# Side-chain changes in a minibinder against an actinomycete protein

The target is a soluble ligand binding domain-containing protein from Actinomycetes.

Target sequence: MVVVDVGGKVRRPGVFTLPAGSRVTDALRAAGGSRPGTDLTGLNRARVLQDGEQVVVGLPAAAAGGAGAGGTPAGAASPPTGQAVPLSLSTATAEQLDALPGVGPVLARHIVEHRAEHGGFRSVAELRDVSGIGERRFADLAPLVRP

Starting minibinder sequence: SYFNYARASANLRRILESRKMQKFLKDFGLLMTGIWPEDDSVVVNLKDKKGRIHEVKVPIKYGQSIESIVDDIIDEAVDVLNR

A model of the two together, with the target as the first chain:
Amino acid sequence: MVVVDVGGKVRRPGVFTLPAGSRVTDALRAAGGSRPGTDLTGLNRARVLQDGEQVVVGLPAAAAGGAGAGGTPAGAASPPTGQAVPLSLSTATAEQLDALPGVGPVLARHIVEHRAEHGGFRSVAELRDVSGIGERRFADLAPLVRP
Amino acid sequence: SYFNYARASANLRRILESRKMQKFLKDFGLLMTGIWPEDDSVVVNLKDKKGRIHEVKVPIKYGQSIESIVDDIIDEAVDVLNR
């Protein structure tokens, strides 16, 4: 597989993963094609893509750069409050984990696999290291579990 | 303007290449076939082992870190896969 960055006058500028040996025309197609009226002069659409390559469609050779815009972090957090007896991450069965909100069979298996690899859970925060658990899911699960 | 796509493209590659994203894709048997911005959101296509494409769309909050965006994508992806 090769990863290519497609930009310029295309319908969906973005990053795309294509089979090795794919050509510039395939990258264009993945990005939804060029915008109507786009000048494709100078673009070799038959060229085989290299991994990490950038394809810029219909722009002058000058760099199409983005300026970094300063961002102010905006946070809004509302911790959930739970009163159920917390489920032990270190001893719970996959079936018990599957019963937690937002935890299905696949994620339950990953939790069990993580504790097996690491000899249990040292803290609830270690859930963040389990594949498939992002910040929202962690916040939902944290009050329902214990190490 | 083309300013926005160039900046978003660099961030999109950082999302794809993050350790947490790569581990998630590997562990769930997924391939990210594309990632692109739409309005105030980012869209990700995930291909599963059966060849099915799952579209995952998450909003981007002002000033949100790459790590936080990765977390949001992973959470929504798991929700989509559980349907």

All structures and binding effects described here are computed rather than measured, and they may be mistaken.

## The binder's tail and second helix

The candidate T33I + N82D is predicted to bind better than the starting design. In the binder's tail, Asn82 only grazes target Gly102 and Gly104, whereas Asp82 hydrogen-bonds to the backbone of Gly104, Val106 and Leu107. A target helix begins here, and its exposed amide groups should suit a carboxylate. This probably outweighs the loss of binder residue 33's backbone pairing with target Thr17. Both mutations are carried forward.

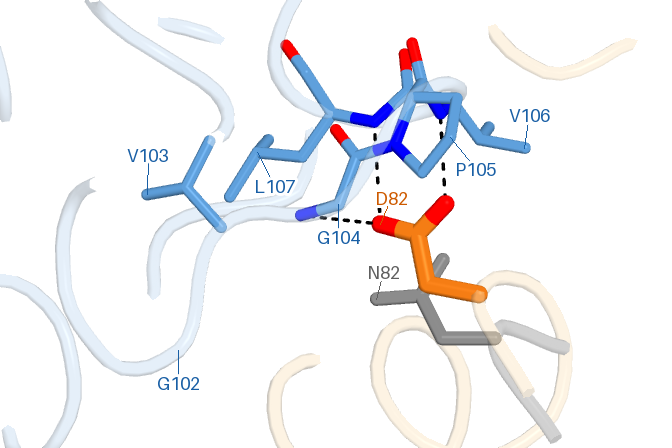
N82D beside target Gly104, Val106 and Leu107, with the old side chain gray, the new one orange and target residues blue. Each close-up shows one of several predicted models, with close polar atoms joined by dashes; the text counts only contacts that most of the models share.

R14T + F28I + I74D is predicted to bind far worse than the best design so far, with no reliable placement on the target. Binder Phe28, in the second helix, had rested against target Val106, His110, Ser131 and Gly132, and binder Ile74 against Gly132. Shrinking the former and charging the latter could each spoil this snug fit. Binder Arg14 had no lasting contact.

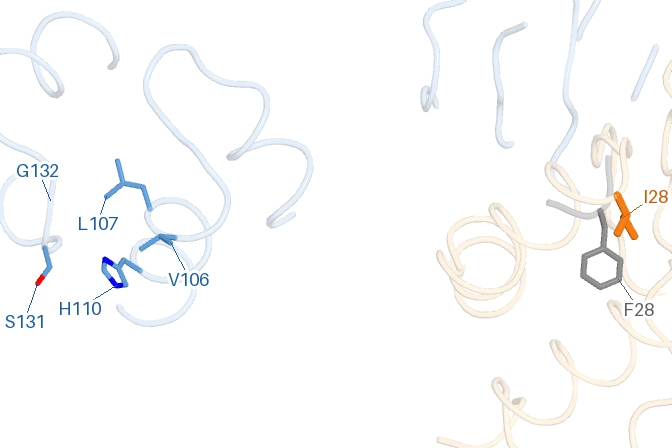
F28I near target Val106, His110, Ser131 and Gly132.

K23R + F28M is also expected to impair binding severely, leaving the complex uncertain. Binder Lys23 only skimmed target Asp129 and Ser131, and arginine preserves its charge. The likelier cause is methionine, which is hydrophobic but lacks the broad, rigid face of Phe28.

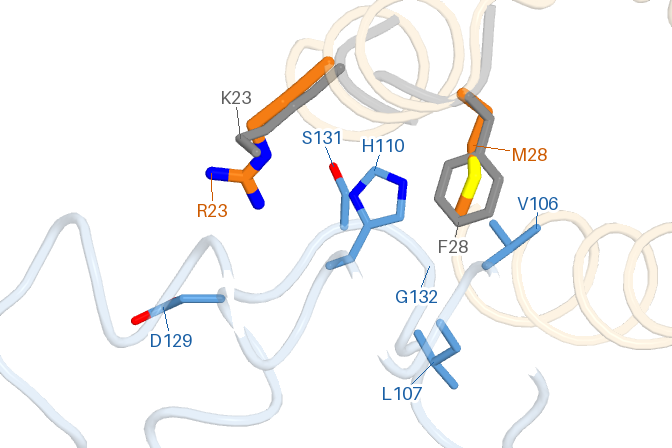
F28M and K23R near target Val106, His110, Asp129 and Ser131.

With E17Y + F28N + P37K, predicted binding is much worse and no dependable arrangement emerges. Binder Glu17 and Pro37 had little or no contact to lose. A small, polar asparagine at 28 would probably cover target Val106 poorly.

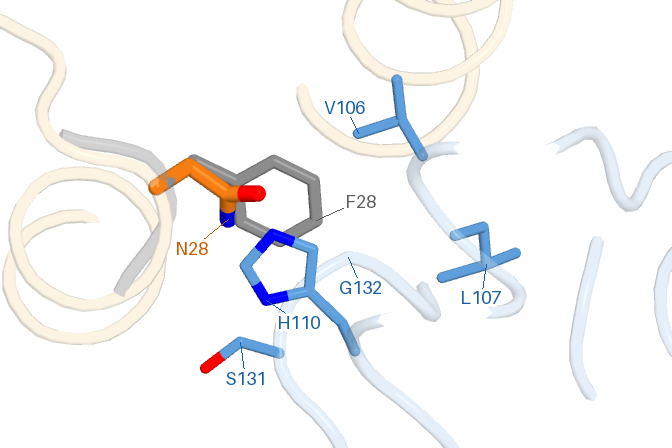
F28N near target Val106, His110 and Gly132, with the variant laid onto the earlier design's pose.

## The third helix and neighbouring contacts

I66V + I74A + D82S is predicted to bind far worse, and its position on the target is unresolved. Alanine at binder position 74 offers less surface to target Gly132, while serine at 82 lacks the charge that suits the backbone around Val106. Either could matter, as could an internal effect of trimming binder Ile66, which had no steady interface role.

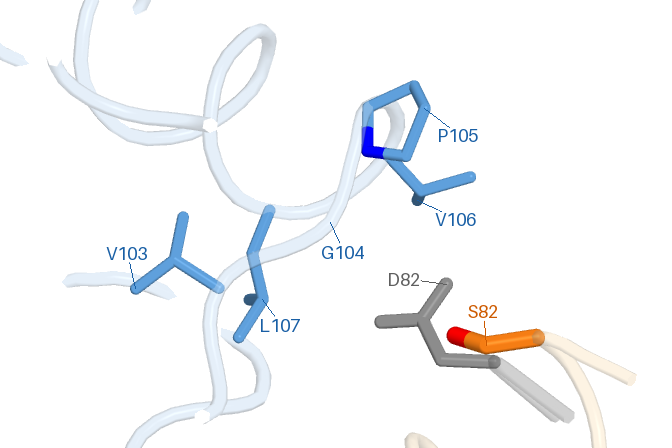
D82S beside target Gly104, Val106 and Leu107.

G34D + D71G leaves predicted binding about the same and is not retained. Binder Asp71 had hydrogen-bonded to the backbone of target Glu135 while sitting near its negative charge, so glycine may remove a benefit and a penalty together. Binder residue 34 loses its faint contact with target Val15 and Phe16. The binder also shifts, breaking its first strand's hydrogen bonds to target Val15 and Thr17, which suggests that these contribute little.

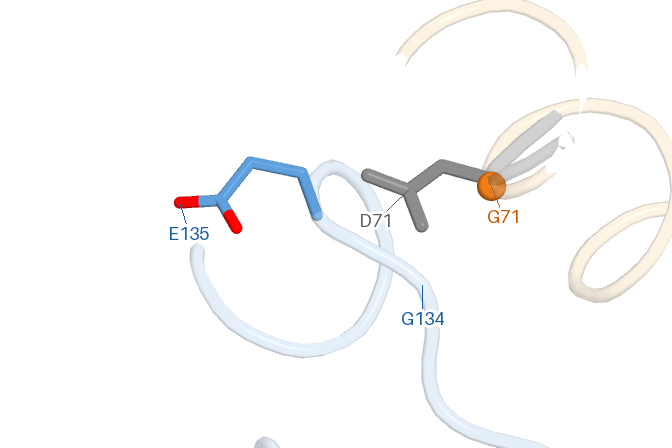
D71G beside target Gly134 and Glu135.

For E17M + K20V + F28L, the prediction is much worse binding, without a trustworthy complex. Valine cannot reproduce the hydrogen bond from binder Lys20 to the backbone of target Ile133, and leucine removes the ring at 28. Binder position 17 had no persistent target partner, so the other two mutations are the stronger suspects.

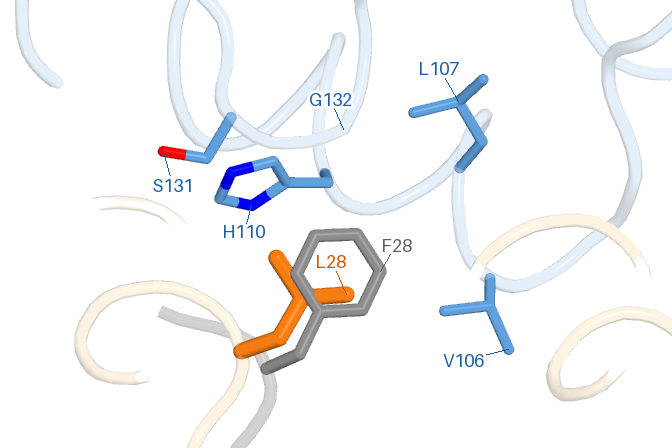
F28L near target Val106, His110, Ser131 and Gly132.

S9Q + K20Q is predicted to impair binding. Gln9, in the binder's first helix, preserves the hydrogen bond to target Asp5 and adds contact with Gly14. Binder Gln20, however, loses the bond to target Ile133 and merely brushes Arg128. That loss plausibly explains the decline, despite a new salt bridge from binder Asp71 to target Arg128.

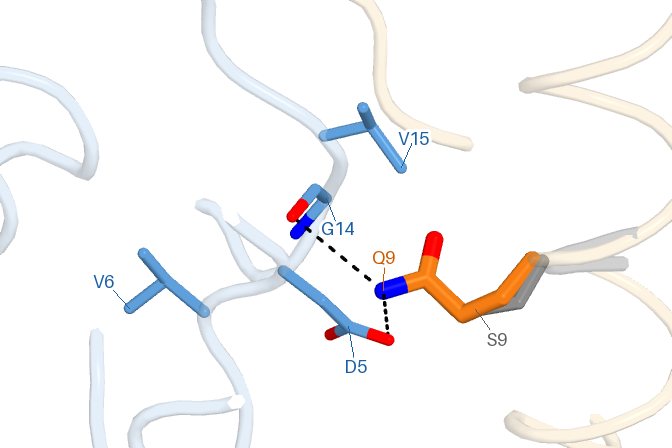
S9Q near target Asp5 and Gly14, with the old binder laid onto the new pose.

S9G + E67S + V78I is expected to bind worse, and its placement is doubtful. Binder Val78 had fitted among target Leu107, Gly132 and Arg137, where isoleucine may be too bulky. Glycine at binder position 9 also gives up the bond to target Asp5 and could loosen the first helix. Binder Glu67 made no lasting contact.

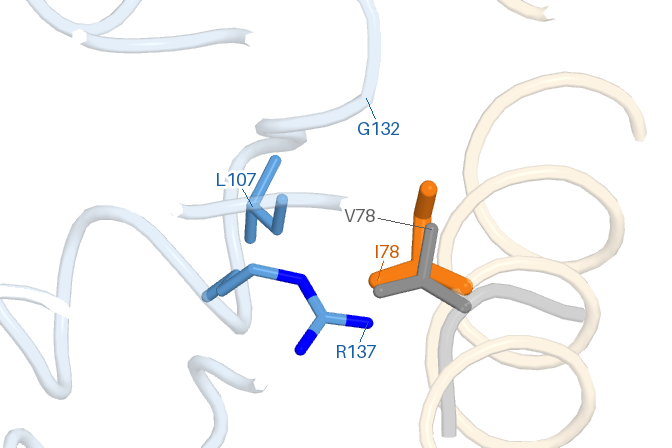
V78I among target Leu107, Gly132 and Arg137.

## The surface around target His110 and Ser131

E17Y + F28L is predicted to impair binding greatly, again without a credible complex. Binder Lys20 is intact this time, and position 17 had no steady target contact. This strengthens the inference that leucine cannot replace the ring against target Val106 and His110, although both leucine candidates also alter Glu17.

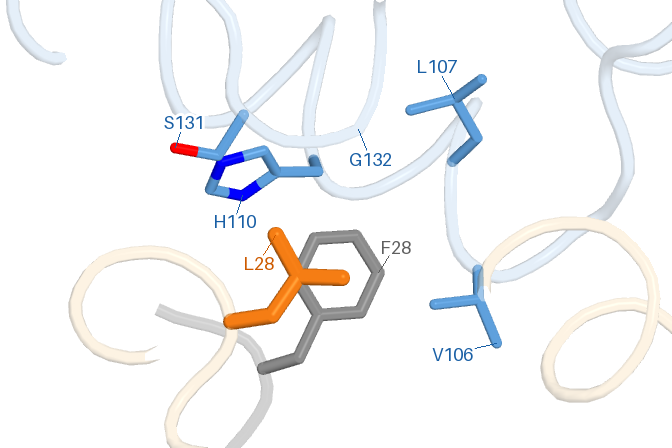
F28L beside target Val106, His110 and Gly132.

F28W + H54Y is predicted to improve binding greatly. Binder Trp28 keeps the contacts of phenylalanine, reaches target Leu107, and hydrogen-bonds to His110 and the backbone of Ser131, while binder Val78 loses touch with Leu107. The indole offers both a wider face and an NH donor, which suits this partly polar surface. Binder residue 54 has no stable target contact before or after, so tryptophan is the probable source of the gain, though it is not tested alone. Both mutations enter the best design so far.

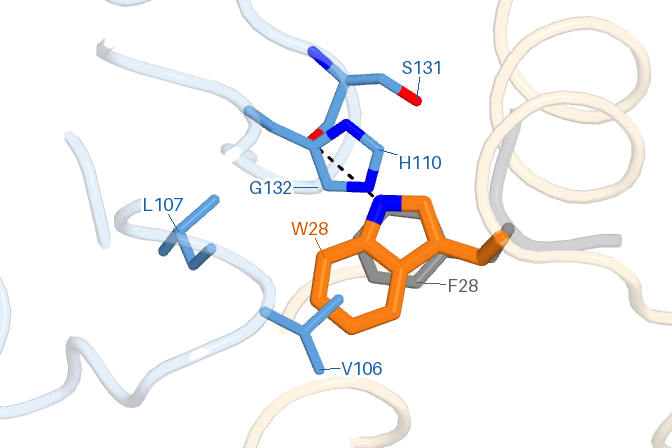
F28W among target Val106, Leu107, His110, Ser131 and Gly132.

L12T + R13I + D27L makes little difference to predicted binding and is set aside. Binder Leu27 still lies against target Ser131 but lacks aspartate's hydrogen bond, and binder positions 12 and 13 lose their contacts around target Val15. As the binder shifts, its Trp28 loses the bond to target His110, while its Lys23 gains one to the backbone of Asp129, perhaps in compensation.

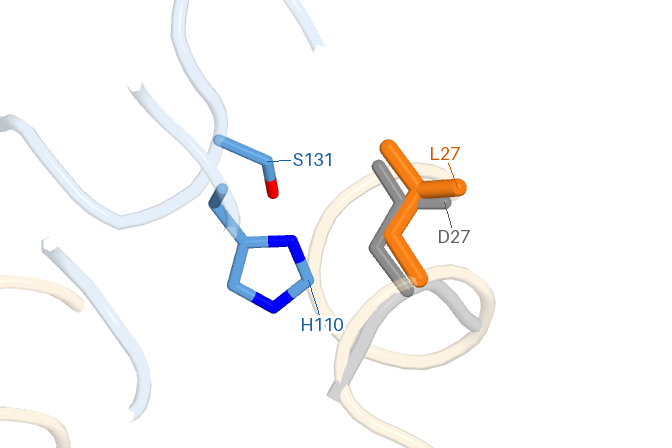
D27L beside target His110 and Ser131.

## The target's N-terminal region

A6G + L12E + V42I is predicted to bind better, and all three mutations are kept. None of the new side chains holds a steady target contact, and binder position 12 no longer rests on target Val15. The binder moves, with Ser9, Leu31 and Met32 releasing target Asp5, Met1 and Thr17, respectively. These losses do not explain the improvement, but they suggest that this region is dispensable.

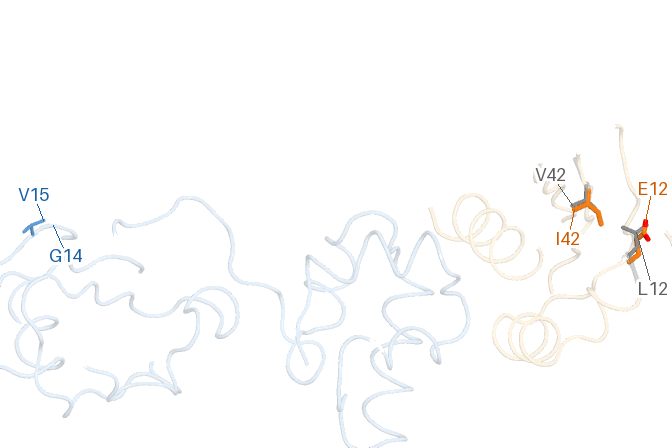
L12E and V42I, shown with target Gly14 and Val15.

## The target segment from Ser131 to Arg137

S68K + D75K is predicted to bind far worse, with no reliable docking arrangement. Binder Asp75 had hydrogen-bonded to the target backbone from Gly134 to Arg137, at the start of another helix, and formed a salt bridge with Arg137. Lysine cannot accept those bonds and would probably repel the arginines. Binder Ser68 had no regular target partner.

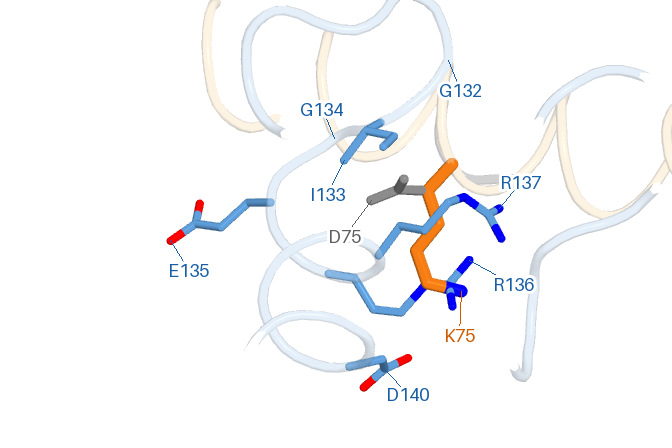
D75K near target Gly134 through Arg137, with the variant laid onto the earlier design's pose.

D27L + V78W sharply impairs predicted binding and leaves the binder's placement uncertain. Leucine at 27 removes the hydrogen bond to target Ser131, but was tolerated in an earlier combination. Suspicion therefore falls on tryptophan, which may not fit where binder Val78 meets target Gly132 and Arg137.

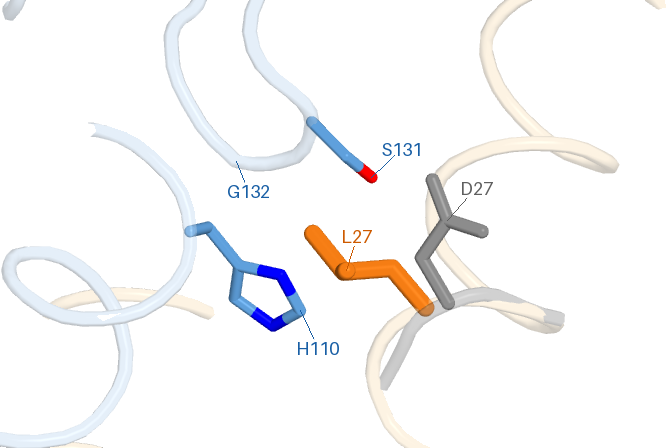
D27L near target His110, Ser131 and Gly132, with the variant laid onto the earlier design's pose.

With D75G + D82S, binding is expected to be far worse, and no convincing complex forms. The binder loses the carboxylates facing both target helix starts, around Val106 and Arg136. Neither replacement can supply the same charged hydrogen bonds, although their separate costs are unknown.

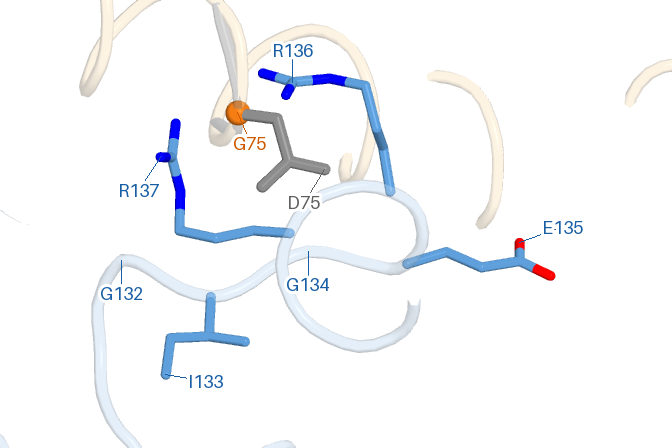
D75G near target Gly134 through Arg137, with the variant laid onto the earlier design's pose.

K23Q + W28H is predicted to bind much worse and cannot be placed with confidence. Binder Lys23 had only light contact with target Asp129 and Ser131. Histidine at 28 is aromatic and can form hydrogen bonds, but is probably too small and polar to cover target Val106 and Leu107 as tryptophan does.

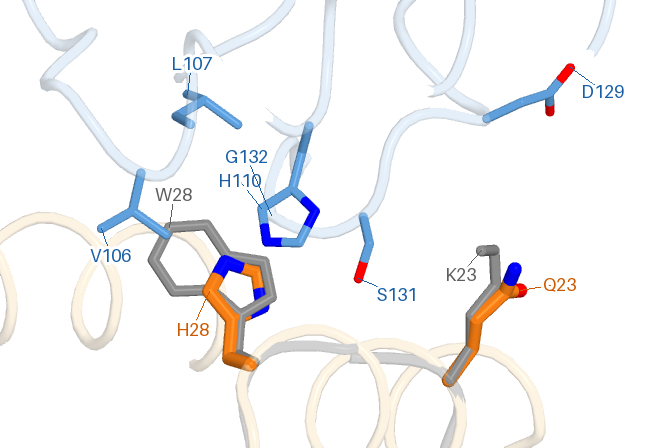
W28H and K23Q near target Val106, His110, Asp129 and Ser131, with the variant laid onto the earlier design's pose.

D71R + I74V + D75E is predicted to impair binding heavily. Binder Arg71 loses the contacts with target Gly134 and Glu135, while binder Val74 still meets Gly132. Binder Glu75 retains much of the backbone bonding, but its side chain loses target Arg137 and forms a salt bridge with Arg136 instead. The extra length may fit the helix start less well, though the other mutations could share responsibility.

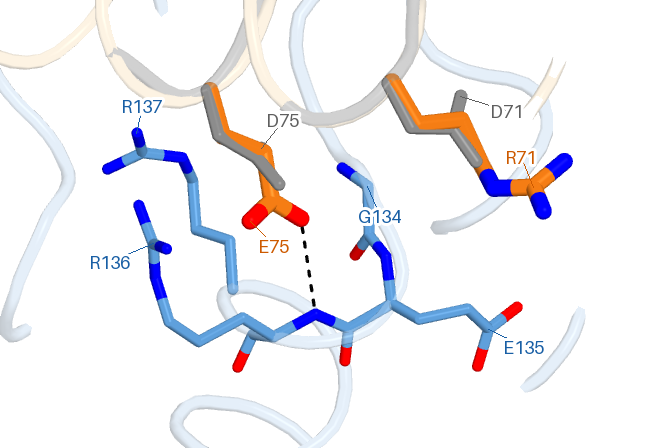
D75E and D71R beside target Gly134 through Arg137, with the old binder laid onto the new pose.

W28F + D82N, which restores two starting residues, is predicted to bind far worse. In a shifted complex, binder Phe28 lacks tryptophan's hydrogen bonds and its contact with target Leu107, and binder Asn82 only grazes target Gly102 and Gly104. Since the other retained mutations remain, this supports the importance of Trp28 and Asp82 as a pair without separating them.

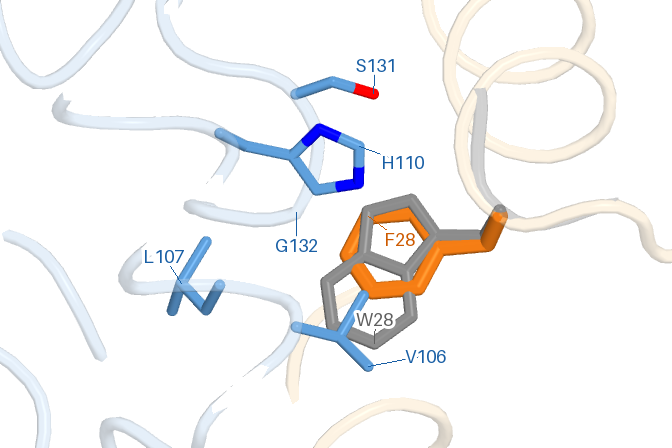
W28F near target Val106, Leu107, His110 and Ser131, with the old binder laid onto the new pose.

## What the target wants from a binder

The best design overall carries A6G + L12E + F28W + T33I + V42I + H54Y + N82D. It is predicted to bind far better than the starting design, with a confidently modelled interface.

Final sequence: SYFNYGRASANERRILESRKMQKFLKDWGLLMIGIWPEDDSIVVNLKDKKGRIYEVKVPIKYGQSIESIVDDIIDEAVDVLDR

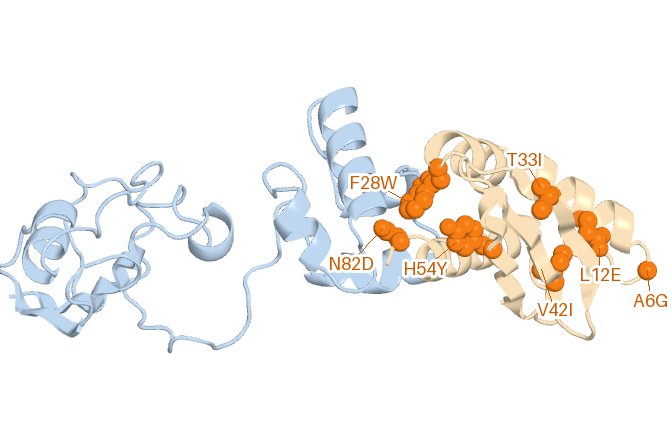
The final complex, with the target pale blue, the binder pale orange and side chains that differ from the start as orange spheres.

The predictions favor a large aromatic side chain at binder position 28, preferably tryptophan, against target Val106, Leu107, His110, Ser131 and Gly132. They also favor aspartates at binder positions 75 and 82, each facing the exposed backbone at the start of a target helix. Around these, binder Phe24, Ile74 and Val78 cover target Gly132, binder Lys20 bonds to the Ile133 backbone, and binder Asp79 pairs with Arg136 and Arg137.

Binder positions 27 and 71 appear more tolerant, and contacts with the target's N-terminal region seem expendable. Although every candidate combines mutations, the predictions argue against aliphatic or small polar residues at 28, replacing either aspartate at 75 or 82, removing the lysine at 20, shrinking or charging 74, and adding bulk at 78.